# Fitting a nanobody to a CENP-V/GFA domain-containing protein

This site on a CENP-V/GFA domain-containing protein poses a mixed chemical problem. Hydrophobic side chains lie close to serines, amides and charged groups, so a nanobody has to cover greasy surface without stranding polar atoms away from water.

Target sequence: MSIKSGSCLCGEVSFEIEGDFDNFYLCHCSRCRKDTGSANGANLFSSTAKLKWVSGEDKVTNFTLPSTQHNKSFCSICGSALPNIQMGGELLVVPAGSLDCDISIPATAHIFTGSKANWDKDLHEFPMIETLPS

Starting nanobody: DVQLVESGGGLVQAGGSLGLSCAASGTTAIPMWVGWYRQAPGKQREMVATSFLGVYTGYADSAKGRFTISRDNAKNTVYLQMNSLKPEDTAVYYCNYEIELPGRPMESYWGQGTQVTVSS

Modelled complex:
């Protein structure tokens, strides 16, 4: 059993996760794309792990899209995505990029790939530039 | 296009059981979220049970241990088994699907509701 640490971009919020993740999904649905401004939302899920806010809990903002189940937590200072508790306390959701440690499980699957953005096609075929374009 | 129809409501004595179902028509898409909500007279609509990705389930504290949500993706139907019913469970029960259709943003769909009345 290990403690997994994470934080927001500005460092005002930090947290720890105790326990194991069940699933690691890369979701391509329209809400996840809009929410992240990116090709997908990459999240870790656990029905058993526990979230502990180490610092800055008062700077965590939670938003639920009205009349839906779509929920996000983020730092009120920098906007970085942060863990949230869903389904009446039964599900912990952790944005993969919010963790400061290596993730010990592989991605479980891409999901809702039928809703991928039109620009999220053949991305692996684009130039791979190690640092900056010249 | 997408329609949700609840069934299985009715009058039942306290301590009894009811099974609710919600059939979706007008789509074969698999919903991301499926849920049961209820609204008692004079109260706000509240979540009772939800299912996410067909992998995770969640329940309101008032429903834990008594209610079970399940779904059959092949039939595009969601169920709520309610056991050990109490008079305070009296409400109109609604099903909810959140579905991403091809070429459209994810949308939330609601049924018209089914009345559950639990007599003491």
């Amino acid at each position: 059993m290990s403690i997994k640490s994470g934080s927001c971009l500005c460092g005002e919020v930090s947290f720890e996760i105790e326990g194991d993740f069940d699933n690691f999904y890369l979701c391509h649905c329209s809400r996840c794309r809009k929410d992240t401004g990116s090709a997908n939302g990459a999240n870790l899920f656990s029905s058993t792990a526990k979230l502990k806010w180490v610092s800055g809990e008062d700077k965590v903002t939670n938003f639920t899209l009205p009349s839906t189940q779509h929920n996000k937590s983020f730092c009120s200072i920098c906007g970085s995505a942060l863990p949230n508790i869903q389904m009446g306390g039964e599900l912990l959701v952790v944005p993969a990029g919010s963790l400061d440690c290596d993730i010990s499980i592989p991605a479980t699957a891409h999901i809702f790939t039928g809703s991928k953005a039109n620009w999220d096609k053949d991305l692996h075929e684009f130039p791979m530039i190690e640092t900056l374009p010249s | 296009d997408v329609q949700l129809v609840e069934s299985g409501g009715g009058l039942v004595q306290a301590g009894g059981s009811l099974g609710l179902s919600c059939a979706a028509s007008g789509t074969t898409a698999i919903p991301m979220w499926v849920g049961w909500y209820r609204q008692a007279p004079g109260k706000q609509r509240e979540m009772v049970a939800t299912s996410f990705l067909g992998v995770y389930t969640g329940y309101a504290d008032s429903a834990k241990g008594r209610f079970t949500i399940s779904r059959d993706n092949a039939k595009n139907t969601v169920y709520l088994q309610m056991n050990s019913l109490k008079p305070e469970d009296t409400a109109v029960y609604y099903c909810n699907y959140e579905i991403e259709l091809p070429g459209r943003p994810m949308e939330s769909y609601w049924g018209q509701g089914t009345q559950v009345t639990v007599s003491s």

All structures here are computed, and every verdict on binding comes from a prediction about the interface, not a measurement. Numbering runs sequentially along each chain, with no antibody scheme. Each step is compared with the baseline, meaning the best design so far.

## Step 1: E100Q

E100Q, in CDR3, leaves predicted affinity essentially unchanged. The glutamate hydrogen-bonds to the backbone and side chain of target S30 and to target S115. Glutamine keeps the S30 bonds and still rests against S115, which suggests that a neutral polar group of the same reach can serve. The baseline keeps E100.

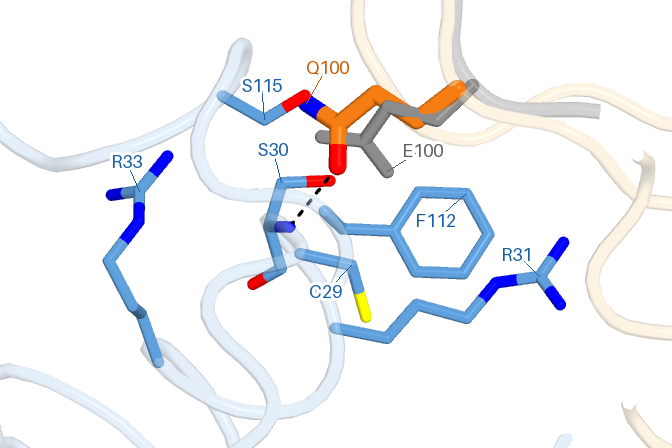
E100Q, with the old side chain in gray, the new one in orange and target residues, including S30 and S115, in blue. Each close-up shows one of several predicted models, with close polar atoms joined by dashes; the text follows the consensus of the predictions, so the two can differ.

## Step 2: V55F+E100K

Combining V55F in CDR2 with E100K in CDR3 ranks far worse. V55 only grazes target N23 and Y25, whereas E100 bonds to the target's serines. The variant cannot be placed reliably, so there are no new contacts to interpret, and this step cannot divide the blame. Neither swap is kept.

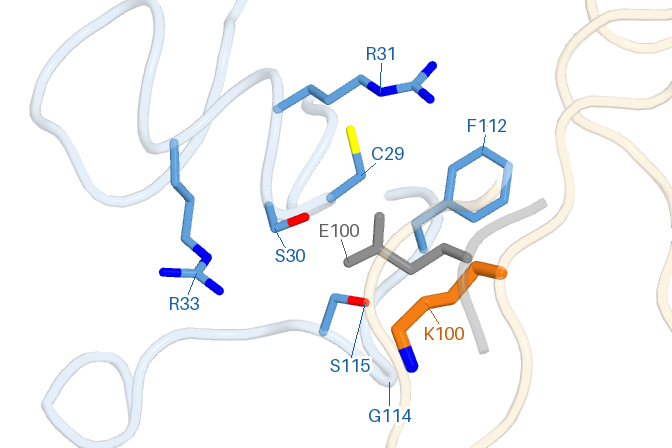
E100K near target S30, R31 and S115.

## Step 3: F52E

The CDR2 swap F52E is predicted to be harmless. Phenylalanine lies across the target's hydrophobic F45, M87 and L91, while glutamate retains only M87. Binder L53 picks up F45, which may compensate, but the contacts do not fully explain the tolerance. With nothing gained, F52 stays.

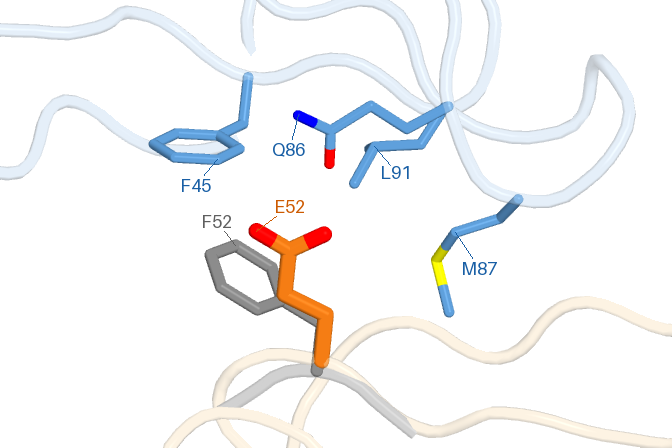
F52E beside target F45, M87 and L91.

## Step 4: V55E+M106W

Predicted affinity is higher with V55E in CDR2 and M106W in CDR3. E55 turns a marginal contact into a hydrogen bond with N23, on a target strand. W106 covers target C29 and R31 as methionine does, though the backbone bond to S30 disappears. Elsewhere, binder P102 reaches target G114, and binder E98 loses its salt bridge to R31.

The new hydrogen bond, the broad indole against arginine, or both could supply the gain. The pair enters the baseline.

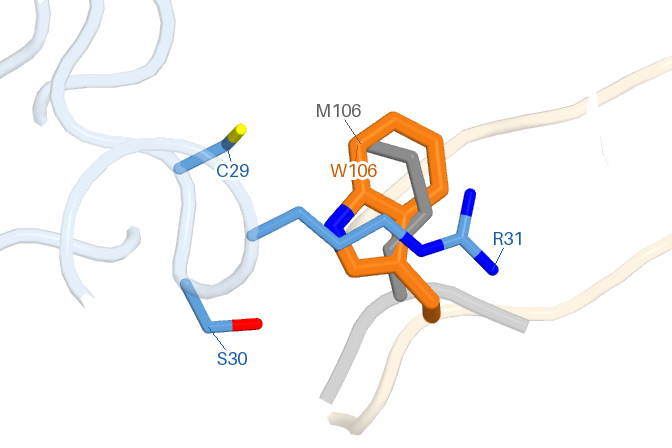
M106W with target C29, S30 and R31.

## Step 5: E100K

On its own, E100K is strongly disfavored by the calculation. The hydrogen bonds to target S30 and S115 vanish, and lysine merely brushes the surface. Its ammonium group cannot accept hydrogen bonds as glutamate and glutamine can, a likely cause that could also account for step 2. E100 stays.

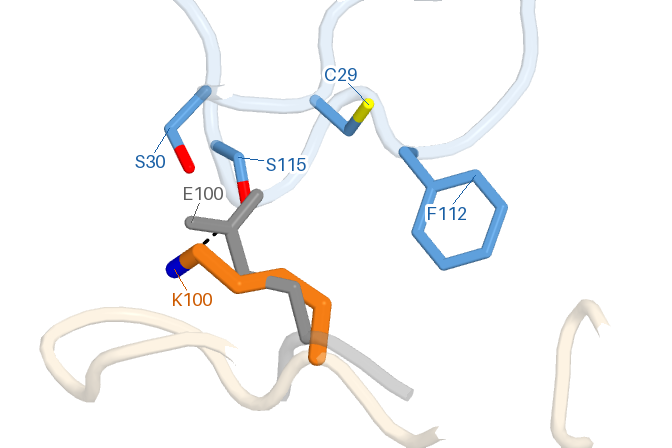
E100K among target C29, S30, F112 and S115.

## Step 6: T50P+I99V

T50P in CDR2 plus I99V in CDR3 is predicted to impair binding. Proline sits more firmly against target M87 than threonine does, while position 99 stays on the fringe of target F112. These contacts do not explain the loss. Proline may strain the local backbone, or valine may support CDR3 less well. Both are dropped.

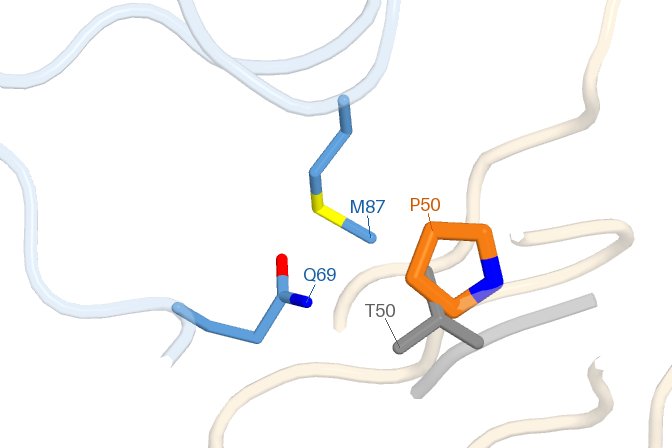
T50P next to target Q69 and M87.

## Step 7: W106Y

W106Y ranks worse, so CDR3 keeps its tryptophan. Tyrosine holds on to target R31 but gives up C29, and binder P102 comes away from target G114. The smaller, hydroxyl-tipped ring may cover this patch less well than an indole.

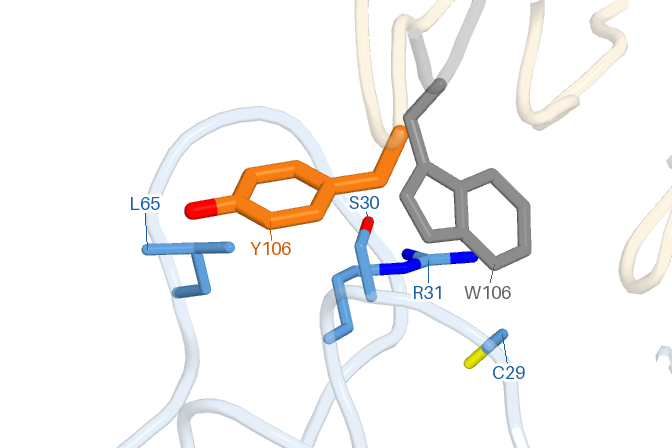
W106Y alongside target C29 and R31.

## Step 8: Y56P

Predicted affinity is far lower with Y56P in CDR2. Tyrosine nestles among target D22, F45, S47, M87 and L91 and hydrogen-bonds to N23. Proline makes no lasting contact, and the neighboring binder E55 loses its own bond to N23. Removing the ring probably empties a central part of the interface and may distort the loop too. The swap is discarded.

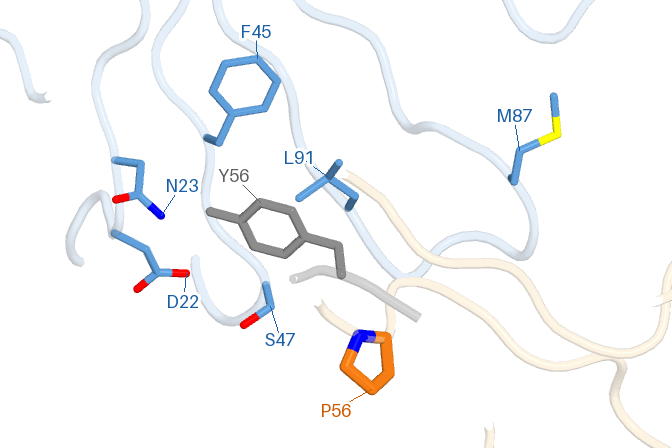
Y56P with target N23, F45, M87 and L91.

## Step 9: Y56F

Y56F also ranks far worse. Phenylalanine still meets target D22, F45 and L91, but the N23 hydrogen bond is gone, along with the contacts to S47 and M87. Since only a hydroxyl has been removed, that group plausibly both satisfies N23 and positions the ring. The baseline retains Y56.

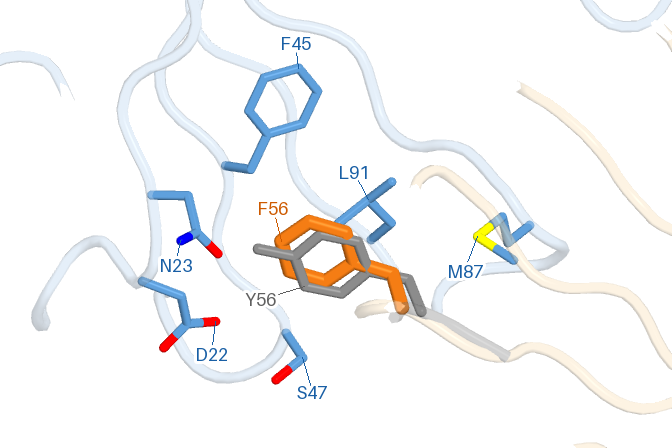
Y56F amid target D22, N23, F45 and S47.

## Step 10: L101Y

The calculation disfavors L101Y in CDR3, and leucine stays. Both side chains only skim target S115, so the larger ring finds nothing new to hold. Binder L53 loses target F45 while some polar contacts return elsewhere, leaving no clear cause for the drop.

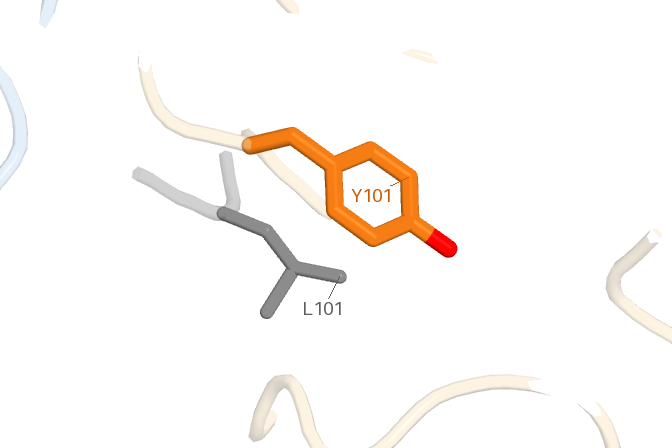
L101Y, with no target residue near enough to be drawn.

## Step 11: W33L+E100Y

W33L in CDR1 together with E100Y in CDR3 is predicted to be very harmful. Tryptophan spans target Q69 and M87, but leucine reaches only Q69. Y100 leans on target S115 with none of glutamate's hydrogen bonds. That loss echoes step 5, although the smaller residue at 33 may contribute as well. Neither swap is carried forward.

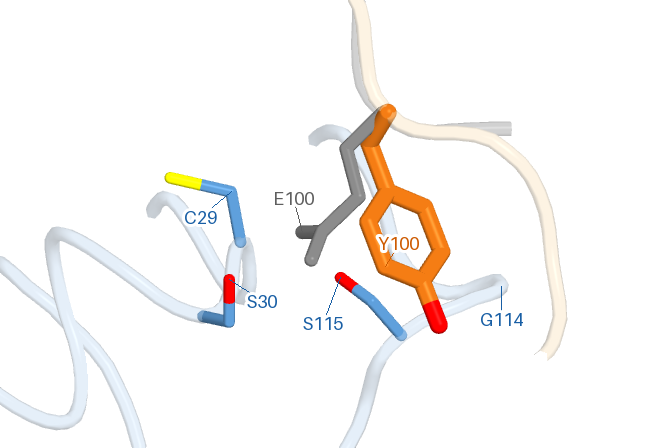
E100Y near target S30, G114 and S115.

## Step 12: Y56R+E100T

Y56R+E100T ranks far below the baseline and is set aside. The modelling yields no trustworthy arrangement of the complex, so the new contacts are unknown. Arginine is presumably a poor substitute for the CDR2 ring against target F45 and L91, and threonine in CDR3 may be too short to link target S30 and S115.

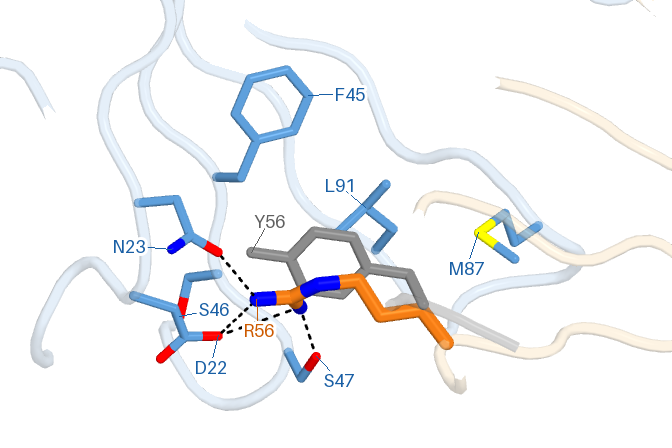
Y56R beside target D22, N23, F45 and L91.

## Step 13: M32L

In CDR1, M32L lowers predicted affinity. Methionine touches target C29 and F112, both in loops, while leucine keeps only F112. A flexible, unbranched chain may fit between them more easily than a branched one of similar size. M32 is retained.

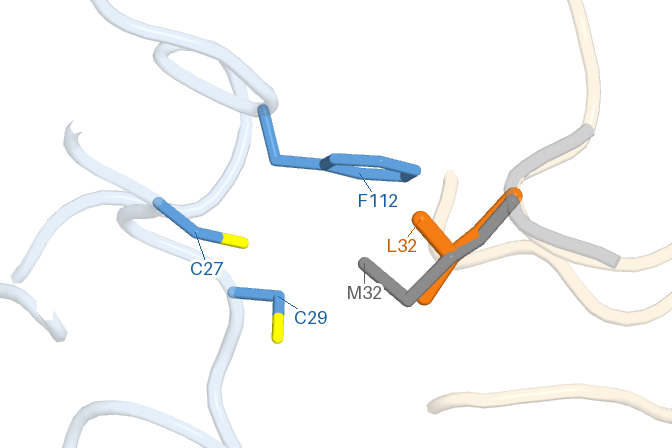
M32L with target C27, C29 and F112.

## Step 14: M32E+P102R

M32E in CDR1 with P102R in CDR3 is disfavored. E32 stays against target F112 and trades C29 for a salt bridge with R31. R102 loses proline's contact with target G114 and finds no stable partner. Burying a carboxylate or loosening CDR3 could each outweigh the new salt bridge. The baseline is unchanged.

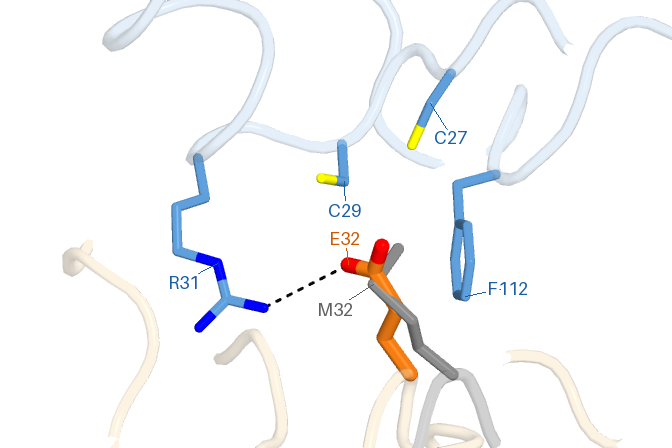
M32E near target C29, R31 and F112.

## Step 15: E100D+W106F

The CDR3 pair E100D+W106F is predicted to impair binding. Aspartate preserves the hydrogen bonds to target S30 and S115, and phenylalanine still meets target C29 and R31, so the contacts offer little explanation. Both side chains are smaller and may make the same interactions with poorer geometry or coverage. Neither is adopted.

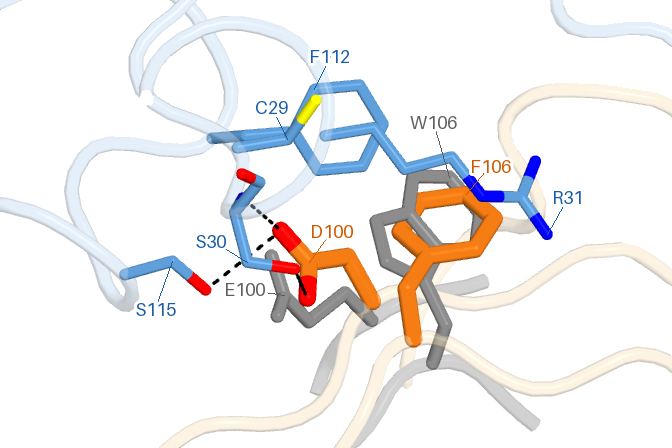
E100D+W106F with target C29, S30, R31 and S115.

## Step 16: G58K

G58K, in CDR2, is predicted to improve binding. Glycine hardly reaches target M87, whereas lysine lies against both M87 and E90, with no other contacts changing. Its methylene groups likely suit the methionine, and its positive charge may complement E90, although no salt bridge from K58 is modelled. This swap joins the baseline.

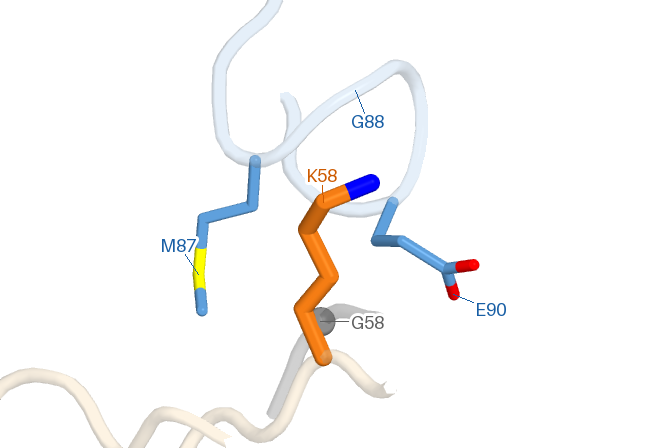
G58K beside target M87, G88 and E90.

## Step 17: K58W+P102N

K58W in CDR2 plus P102N in CDR3 ranks worse and is not kept. Tryptophan maintains contact with target M87 and E90 and adds a hydrogen bond to the M87 backbone, while asparagine drifts to the edge of target G114. The cost could lie in losing the charge near E90, proline's rigidity, or both.

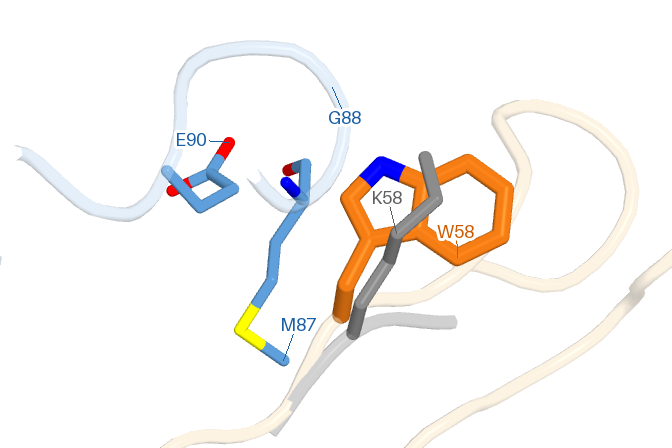
K58W against target M87, G88 and E90.

## The resulting design

The best design is V55E+G58K+M106W. It ranks far better than the starting nanobody, and its interface is predicted with moderate confidence.

Final sequence: DVQLVESGGGLVQAGGSLGLSCAASGTTAIPMWVGWYRQAPGKQREMVATSFLGEYTKYADSAKGRFTISRDNAKNTVYLQMNSLKPEDTAVYYCNYEIELPGRPWESYWGQGTQVTVSS

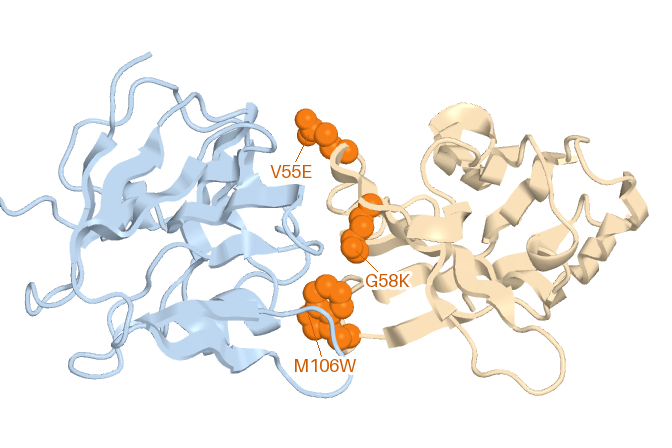
The final complex, with the target in pale blue, the binder in pale orange and the V55E, G58K and M106W side chains as orange spheres.

## What this target wants from a binder

The predictions point most strongly to binder positions 56 and 100. At 56 they favor tyrosine, with a ring for target F45, M87 and L91 and a hydroxyl for N23. At 100 they favor a hydrogen-bond acceptor that reaches target S30 and S115, with glutamate and glutamine about equal.

Around these anchors, the calculation prefers lysine at 58 beside target M87 and E90, tryptophan at 106 over target C29 and R31, and methionine at 32 against target F112. Binder E55, W33 and P102 are reasonable to keep, but the evidence for each comes only from paired swaps. Position 52 tolerates glutamate despite its hydrophobic surroundings.

The predictions argue against lysine at 100, proline or phenylalanine at 56 and, less sharply, leucine at 32 or tyrosine at 101 or 106. They also give no reason to chase an individual salt bridge: the one between binder E98 and target R31 returns in many variants that rank worse.